How does a small helical protein get a grip on a surface crowded with positive charge? Our site, on the large ribosomal subunit protein uL18 from Candidatus Berkelbacteria, scatters arginines and lysines among nonpolar side chains, mostly along helices. A binder has to cover the greasy parts while living with the charges beside them.

The target sequence: MYQVPNRTTKRLARVRRIRAKLQGTAMRPRLSVHRSLTTLSAQLINDELGQTILAADSRGLTGKPVEKATLLGKKLADLAKTAGVAQIVFDRRGYKYHGQISSLATALRANGLEF

The starting binder, with two helices: SKEELLQDLREYMRSYYKIVARINRMLADPSISREMKRELRRIRRGKRRDFKEILRAVKRELQ

Computed backbone of the complex, before any changes:
Amino acid sequence: MYQVPNRTTKRLARVRRIRAKLQGTAMRPRLSVHRSLTTLSAQLINDELGQTILAADSRGLTGKPVEKATLLGKKLADLAKTAGVAQIVFDRRGYKYHGQISSLATALRANGLEF
Amino acid sequence: SKEELLQDLREYMRSYYKIVARINRMLADPSISREMKRELRRIRRGKRRDFKEILRAVKRELQ
């Protein structure tokens, strides 16, 4: 049965939200990967707060698709470390762990992200 | 407790200033690409927005 929030319940929710933001928000944000015919992209998402922390894509990178995926992984890892993120959940979104997807994951690990 | 909240705030602020200082150093580095600098500014904007919101929320809670 759903209970209607009151002042005490609302205060506890506010404090919980504040403390989550204060504690660096997500210990392991989710890296969600998207692939189109021409572009590989990813977002680093704090699911607890519904916030995108950072995003990047392969536009402007040169090389074969696998090479672009490696460069993208380096870029994402550098941005994540700059934002204070060391650990992630890798979300391949149903793409096979192969080709561009595996190259991206390898590059993320090679550049210091844990998953 | 209020003491725990304030301690968490101090740790958060230390981390915040460290992150922003690193971003500012990278933005001043000419070897960093325009695309990378654009994303760094996005990250900084988000961090600044969150910082302001957290300070307001803590201030209100301590009243």

Every structure and binding effect we discuss is calculated, and none is measured. Each mutant is built on the best design so far, the reference, and compared with it. We begin with a design that the modelling cannot place reliably on the target.

## Mutant 1: Ser15 and Met26

Changing Ser15 to Arg and Met26 to Lys is predicted to be advantageous. The binder now has a defined position. On its first helix, Arg15 hydrogen-bonds to the backbone of target Leu22, while Lys26 forms a salt bridge with target Asp78 and rests against target Thr82. Either change could be responsible, and both enter the reference.

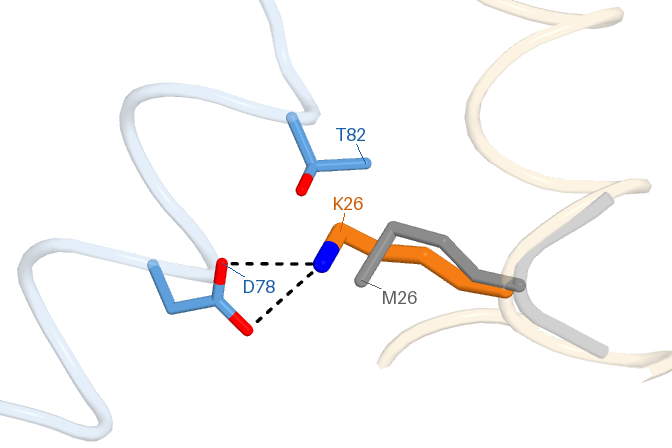
Met26 to Lys beside target Asp78 and Thr82, with the old side chain gray, the new one orange and target residues blue. Dashes in these pictures mark polar contacts in a single prediction; some don't hold up in repeat predictions, and the text doesn't count them.

## Mutant 2: Ile19

Ile19 to Thr, in the first helix, is predicted to be tolerated, with essentially no difference. The smaller side chain still meets target Ala83 but no longer Gly84, and binder Lys26 leaves target Thr82. Those contacts appear dispensable here. The reference keeps Ile19.

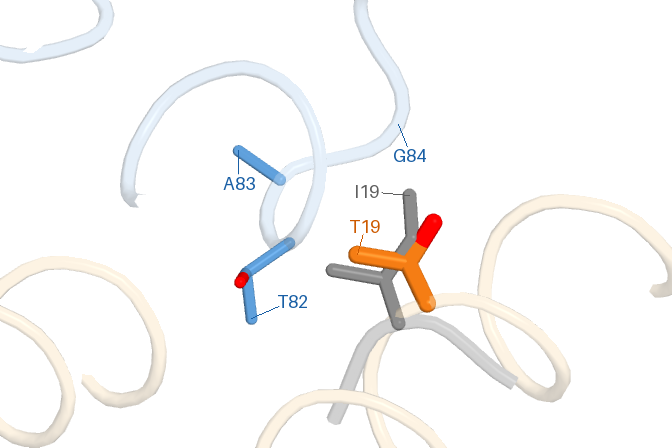
Ile19 to Thr, with target Thr82, Ala83 and Gly84.

## Mutant 3: Glu39

With Glu39 to Arg, we expect a much weaker binder. From the second helix, the glutamate hydrogen-bonds to the backbone of target Ala55 and lies against that residue and Leu79. With arginine, no reliable placement remains. Reversing the charge near target Lys75 is a plausible cause.

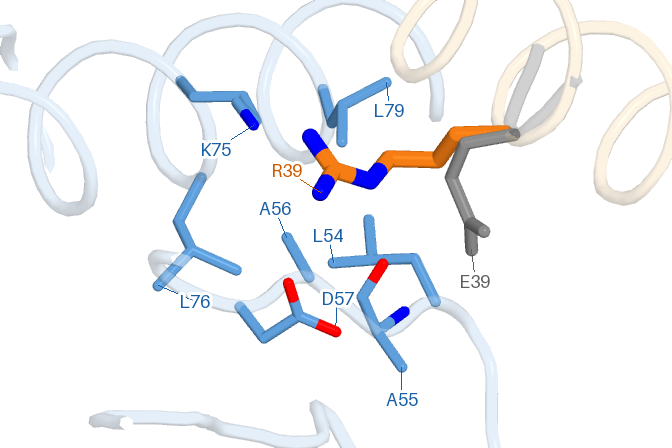
Glu39 to Arg, overlaid on the reference pose, with target Ala55, Lys75 and Leu79.

## Mutant 4: Asp8 and Glu39

Asp8 to Val together with Glu39 to Val is predicted to be damaging. The valines keep nonpolar contact with target Leu22 and Leu79, respectively. But gone are Asp8's salt bridge to target Arg19, its hydrogen bond to target Gln23, and Glu39's bond to the target backbone. Binder Ile54 also leaves target Ile18. Nonpolar contact alone seems a poor substitute.

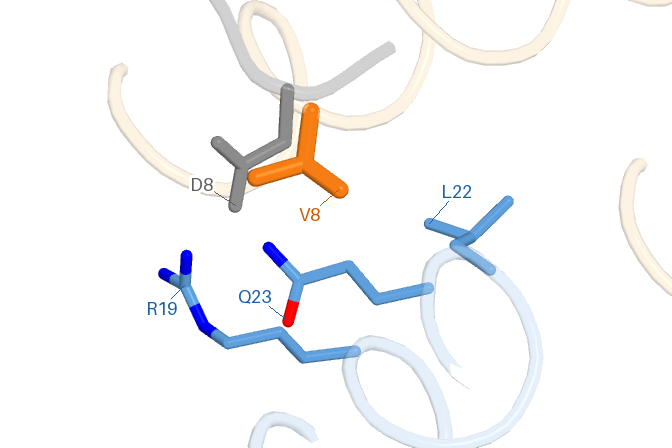
Asp8 to Val, with target Arg19, Leu22 and Gln23.

## Mutant 5: Glu39 and Glu61

A far weaker binder is expected from Glu39 to Lys plus Glu61 to Gly. Near the end of the second helix, Glu61 normally pairs with target Arg14 and touches target Val15. This mutant has no dependable binding position, perhaps because it gives up acids facing a basic surface and adds a helix-loosening glycine.

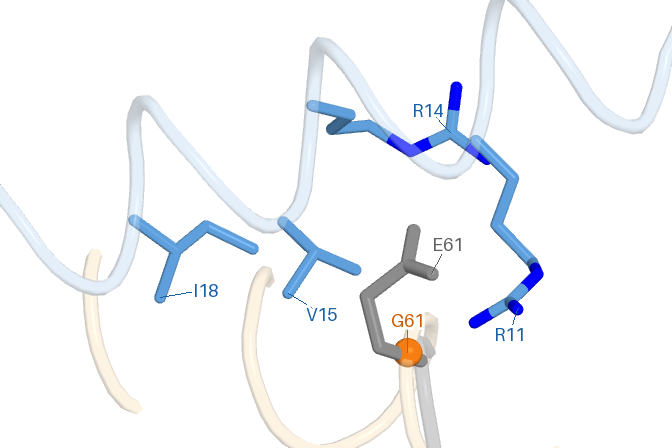
Glu61 to Gly, overlaid on the reference pose, with target Arg11, Arg14 and Val15.

## Mutant 6: Leu9 and Lys26

Leu9 to Gln, with Lys26 back to Met, is predicted to be damaging, and the placement becomes uncertain. Leu9 only grazes target Leu22, whereas Lys26 supplies the salt bridge to target Asp78. We might suspect the lost charge, but the two changes cannot be separated.

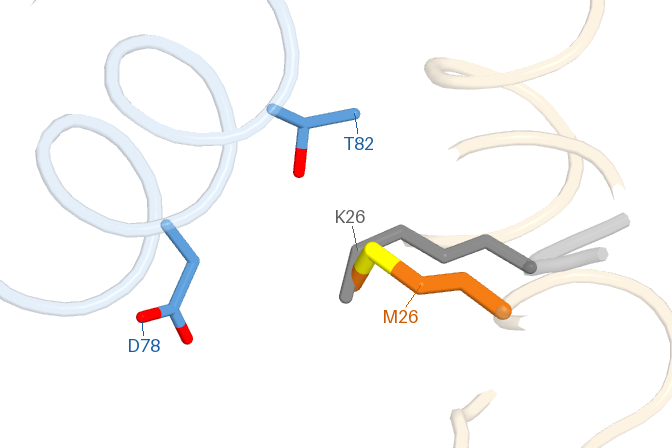
Lys26 to Met, with target Asp78 and Thr82.

## Mutant 7: Lys26 and Glu39

Pairing Lys26 to Met with Glu39 to Met is predicted to be severely damaging. Methionine is long and flexible, but cannot reproduce the salt bridge to target Asp78 and is a poor hydrogen-bond partner for the backbone of target Ala55. Again the model finds no convincing arrangement.

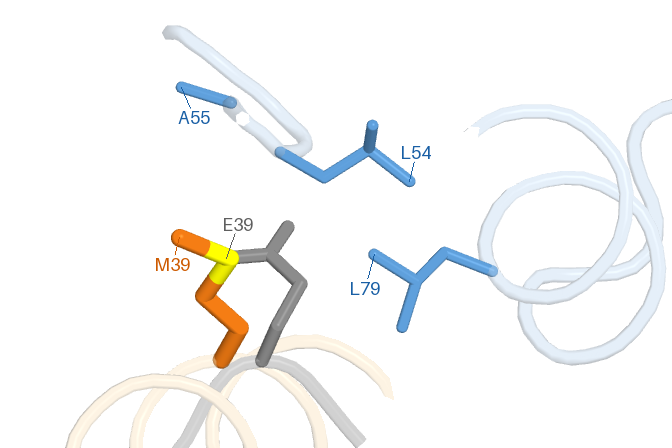
Glu39 to Met, with target Leu54, Ala55 and Leu79.

## Mutant 8: Ile19

Ile19 to Arg is expected to give a weaker binder. Arginine still meets target Ala83 and Gly84, and binder Lys47 gains contact with Ala83. However, binder Arg22 loses its contact with target Thr82 and its hydrogen bonds to the backbone of target Lys81 and Thr82. A long, positive neighbour may push it away.

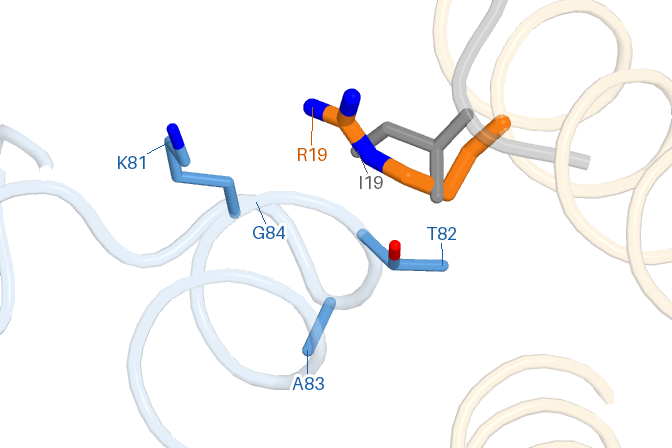
Ile19 to Arg, with target Lys81, Thr82, Ala83 and Gly84.

## Mutant 9: Ile23 and Ile54

For Ile23 to Trp with Ile54 to Phe, the prediction is heavy damage. In the reference, Ile23 sits against target Thr82, and Ile54 nestles among target Ile18, Lys21 and Leu22. The mutant cannot be positioned with confidence, suggesting that at least one aromatic ring is too bulky.

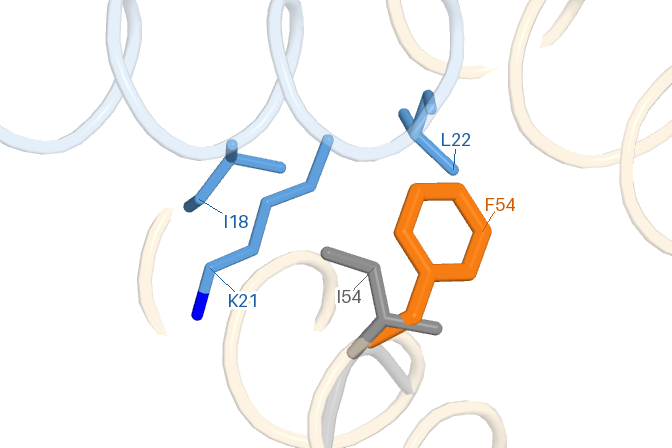
Ile54 to Phe, overlaid on the reference pose, with target Ile18, Lys21 and Leu22.

## Mutant 10: Met36 and Leu40

We expect a weaker binder from Met36 to Ser and Leu40 to Tyr, both in the second helix. Serine scarcely reaches target Lys75 and Leu79, which methionine covers, while tyrosine keeps leucine's contacts with target Leu79 and Thr82. Binder Arg42 picks up target Thr52, but binder Arg22 and Lys26 stop resting on Thr82. Poorer coverage of this target helix may be the cost.

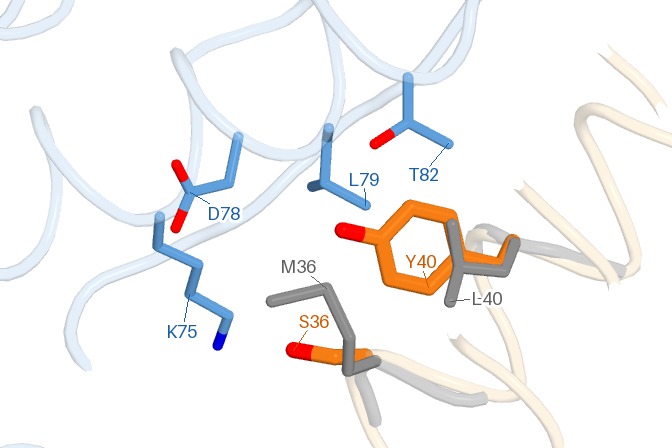
Met36 to Ser and Leu40 to Tyr, with target Lys75, Leu79 and Thr82.

## Mutant 11: Tyr12 and Arg15

Tyr12 to Thr alongside Arg15 to Asp is predicted to be damaging. Both original residues engage target Leu22, the ring by contact and the arginine by a backbone hydrogen bond. Threonine has less reach, aspartate cannot donate that bond, and the binder's position is left unresolved.

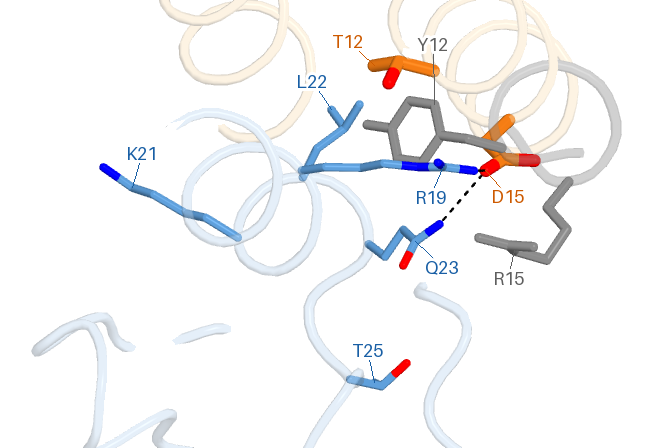
Tyr12 to Thr and Arg15 to Asp, with target Lys21, Leu22 and Thr25.

## Mutant 12: Met36 and Glu39

Met36 to Tyr and Glu39 to Tyr are together predicted to be highly damaging, with no trustworthy complex. Both original side chains lie against target Leu79. Rings may crowd that spot, and the negative charge disappears as well.

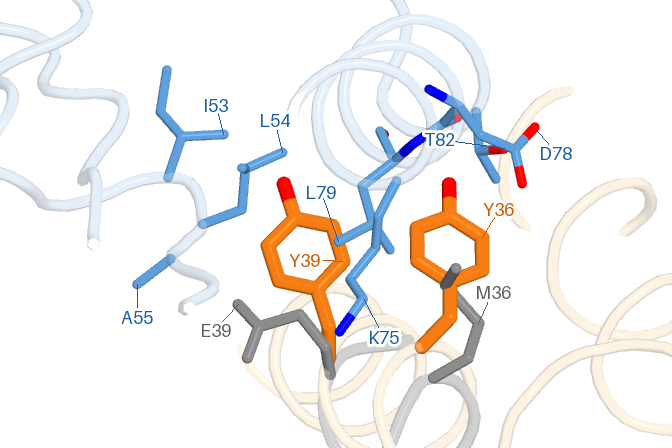
Met36 to Tyr and Glu39 to Tyr, overlaid on the reference pose, with target Ala55, Lys75 and Leu79.

## Mutant 13: Leu9 and Ile19

The mutant with Leu9 to Asp and Ile19 to Lys is expected to bind much more weakly, and it has no settled position. Charges replace nonpolar groups beside target Leu22 and beside target Ala83 and Gly84. The lysine recalls our Arg19 mutant, though aspartate could also destabilize the binder's helix.

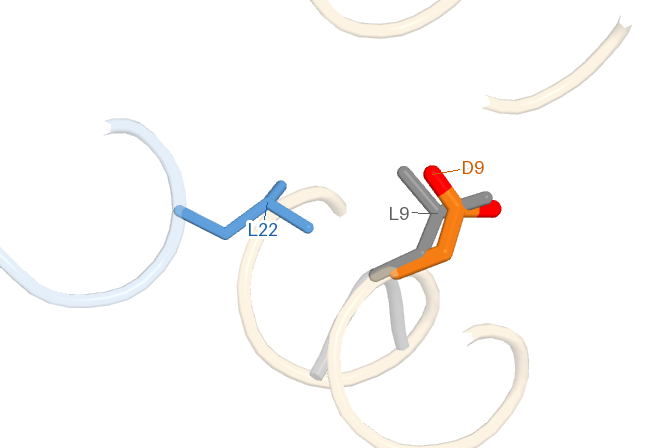
Leu9 to Asp, overlaid on the reference pose, with target Leu22.

## Mutant 14: Glu4 and Glu35

Changing Glu4 to Gln and Glu35 to Tyr is predicted to be damaging. The glutamates form salt bridges with target Arg19 and Lys75, respectively. Glutamine merely brushes the arginine, and tyrosine leans on the lysine without balancing its charge. Proximity apparently does not replace ion pairing.

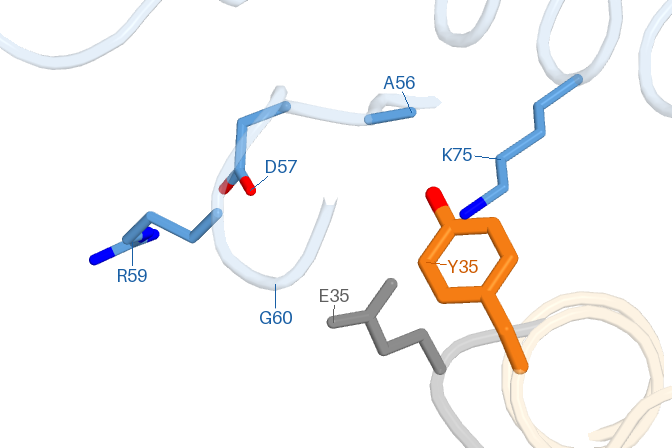
Glu35 to Tyr, with target Asp57, Arg59 and Lys75.

## Mutant 15: Glu39 and Glu61

Glu39 to Lys with Glu61 to Arg is expected to make a far weaker binder. No reliable arrangement emerges. Position 61 now brings a positive charge toward its former salt-bridge partner, target Arg14, so repulsion is plausible, although Lys39 alone might explain the result.

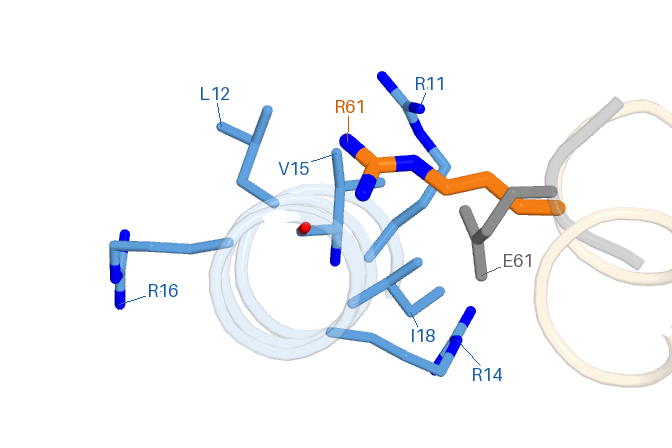
Glu61 to Arg, overlaid on the reference pose, with target Arg11, Arg14 and Val15.

## Mutant 16: Asp50 and Ile54

Asp50 to Phe with Ile54 to Leu, both in the second helix, is predicted to be advantageous. Aspartate hardly reaches target Gln51, whereas the ring lies against target Lys21 and Leu49. Binder Leu54 keeps target Lys21 and Leu22 but misses Ile18, and binder Lys47 gains target Ala83. Both changes enter the reference.

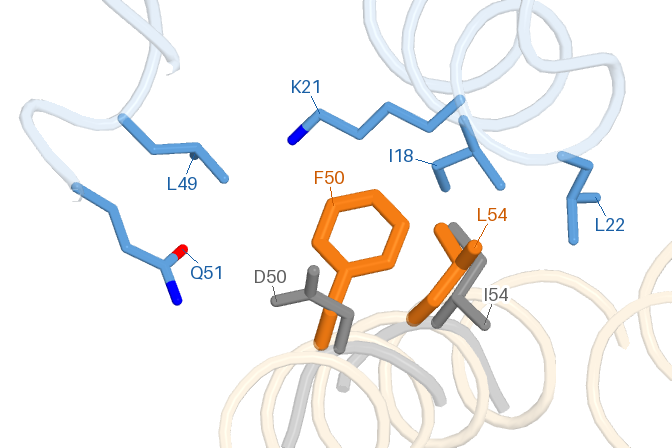
Asp50 to Phe and Ile54 to Leu, with target Ile18, Lys21, Leu22, Leu49 and Gln51.

## Mutant 17: Leu54

Returning Leu54 to Ile is expected to give a stronger binder, and this becomes the reference. Isoleucine recovers target Ile18, which binder Leu5 now touches too, while binder Tyr12 and Arg15 engage target Thr25. These gains seem to outweigh the loss of Glu39's bond to target Ala55, and of Ile43's contact and Lys47's hydrogen bond with target Ala83. Since only Phe50 now differs from mutant 1, we can credit it with the predicted gain over that design.

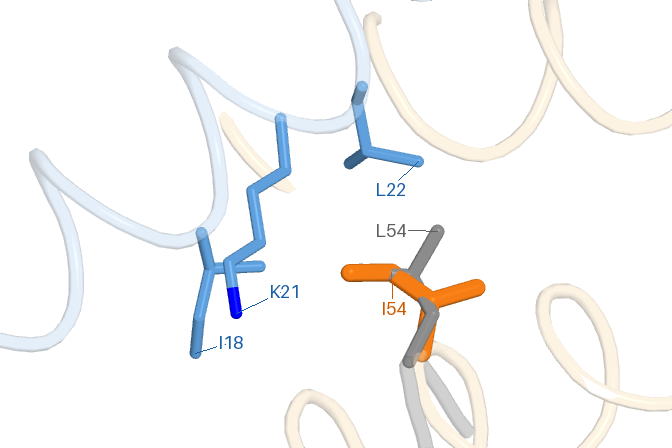
Leu54 to Ile, with target Ile18, Lys21 and Leu22.

## Mutant 18: Leu5 and Glu35

Severe damage is predicted for Leu5 to Lys with Glu35 to Gly. Leucine lies against target Ile18 and Arg19; lysine instead meets target Val15 and approaches the like charge of target Arg11. Glycine abandons the salt bridge to target Lys75. Binder Asp8 loses its bond to target Gln23, and binder Leu9 leaves target Leu22. Gains elsewhere, including Glu39's restored bond to target Ala55, do not appear to compensate.

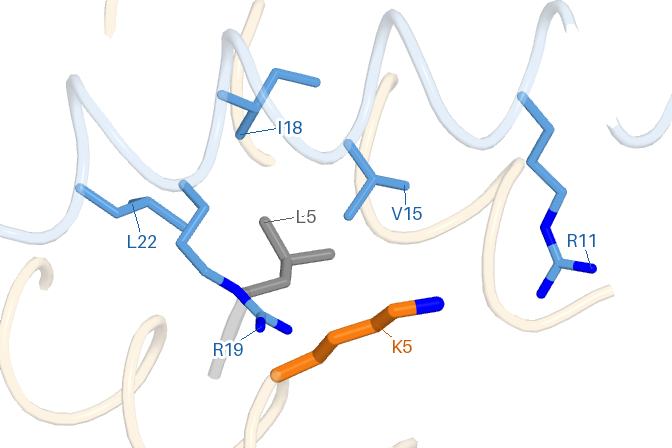
Leu5 to Lys, with target Arg11, Val15, Ile18 and Arg19.

## Mutant 19: Phe50

Phe50 to Gln is expected to yield a much weaker binder. The ring spans target Lys21, Thr25 and Leu49, while glutamine only skims target Leu49 and Gln51. Binder Glu61 gains target Ile18, but binder Leu5 loses target Ile18 and Arg19, and binder Tyr12 loses target Thr25. The ring probably helps seat both helices.

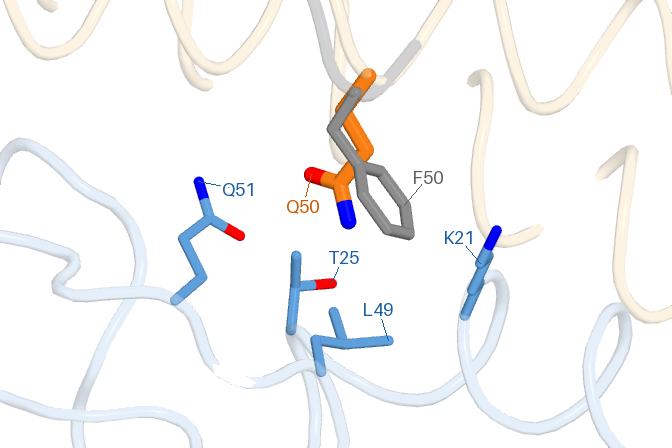
Phe50 to Gln, with target Lys21, Thr25, Leu49 and Gln51.

## What the target asks for

Our best design is mutant 17, carrying Ser15 to Arg, Met26 to Lys and Asp50 to Phe. It has a confidently modelled interface and is predicted to bind far better than the start.

Its sequence: SKEELLQDLREYMRRYYKIVARINRKLADPSISREMKRELRRIRRGKRRFFKEILRAVKRELQ

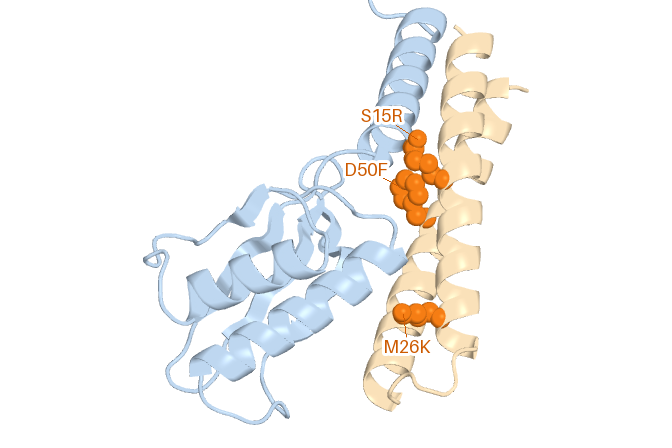
The whole final complex, with the target pale blue, the binder pale orange and side chains that differ from the start as orange spheres.

The predictions favor a nonpolar patch around target Ile18, Lys21, Leu22 and Leu49, with phenylalanine at binder position 50 and isoleucine rather than leucine at 54, supported by Leu5 and Tyr12. Around target Leu79 and Thr82, they favor keeping the binder's aliphatic Ile23, Met36 and Leu40.

They also favor acids facing the target's positive charges: binder Glu4 and Asp8 at Arg19, Glu35 at Lys75, and Glu61 at Arg11 and Arg14. Binder Glu39 is worth keeping even without its hydrogen bond, since every mutant replacing it fares worse. The binder's Arg15 and Arg22 suit the target's backbone carbonyls, and Lys26 belongs by target Thr82, although its salt bridge is absent from the final model.

The clearest things to avoid are arginine at binder positions 19 and 39 and a polar side chain at 50. On the less certain evidence of paired changes, the predictions also discourage removing the other acids, putting lysine at 5, or crowding the aliphatic positions with aromatic rings.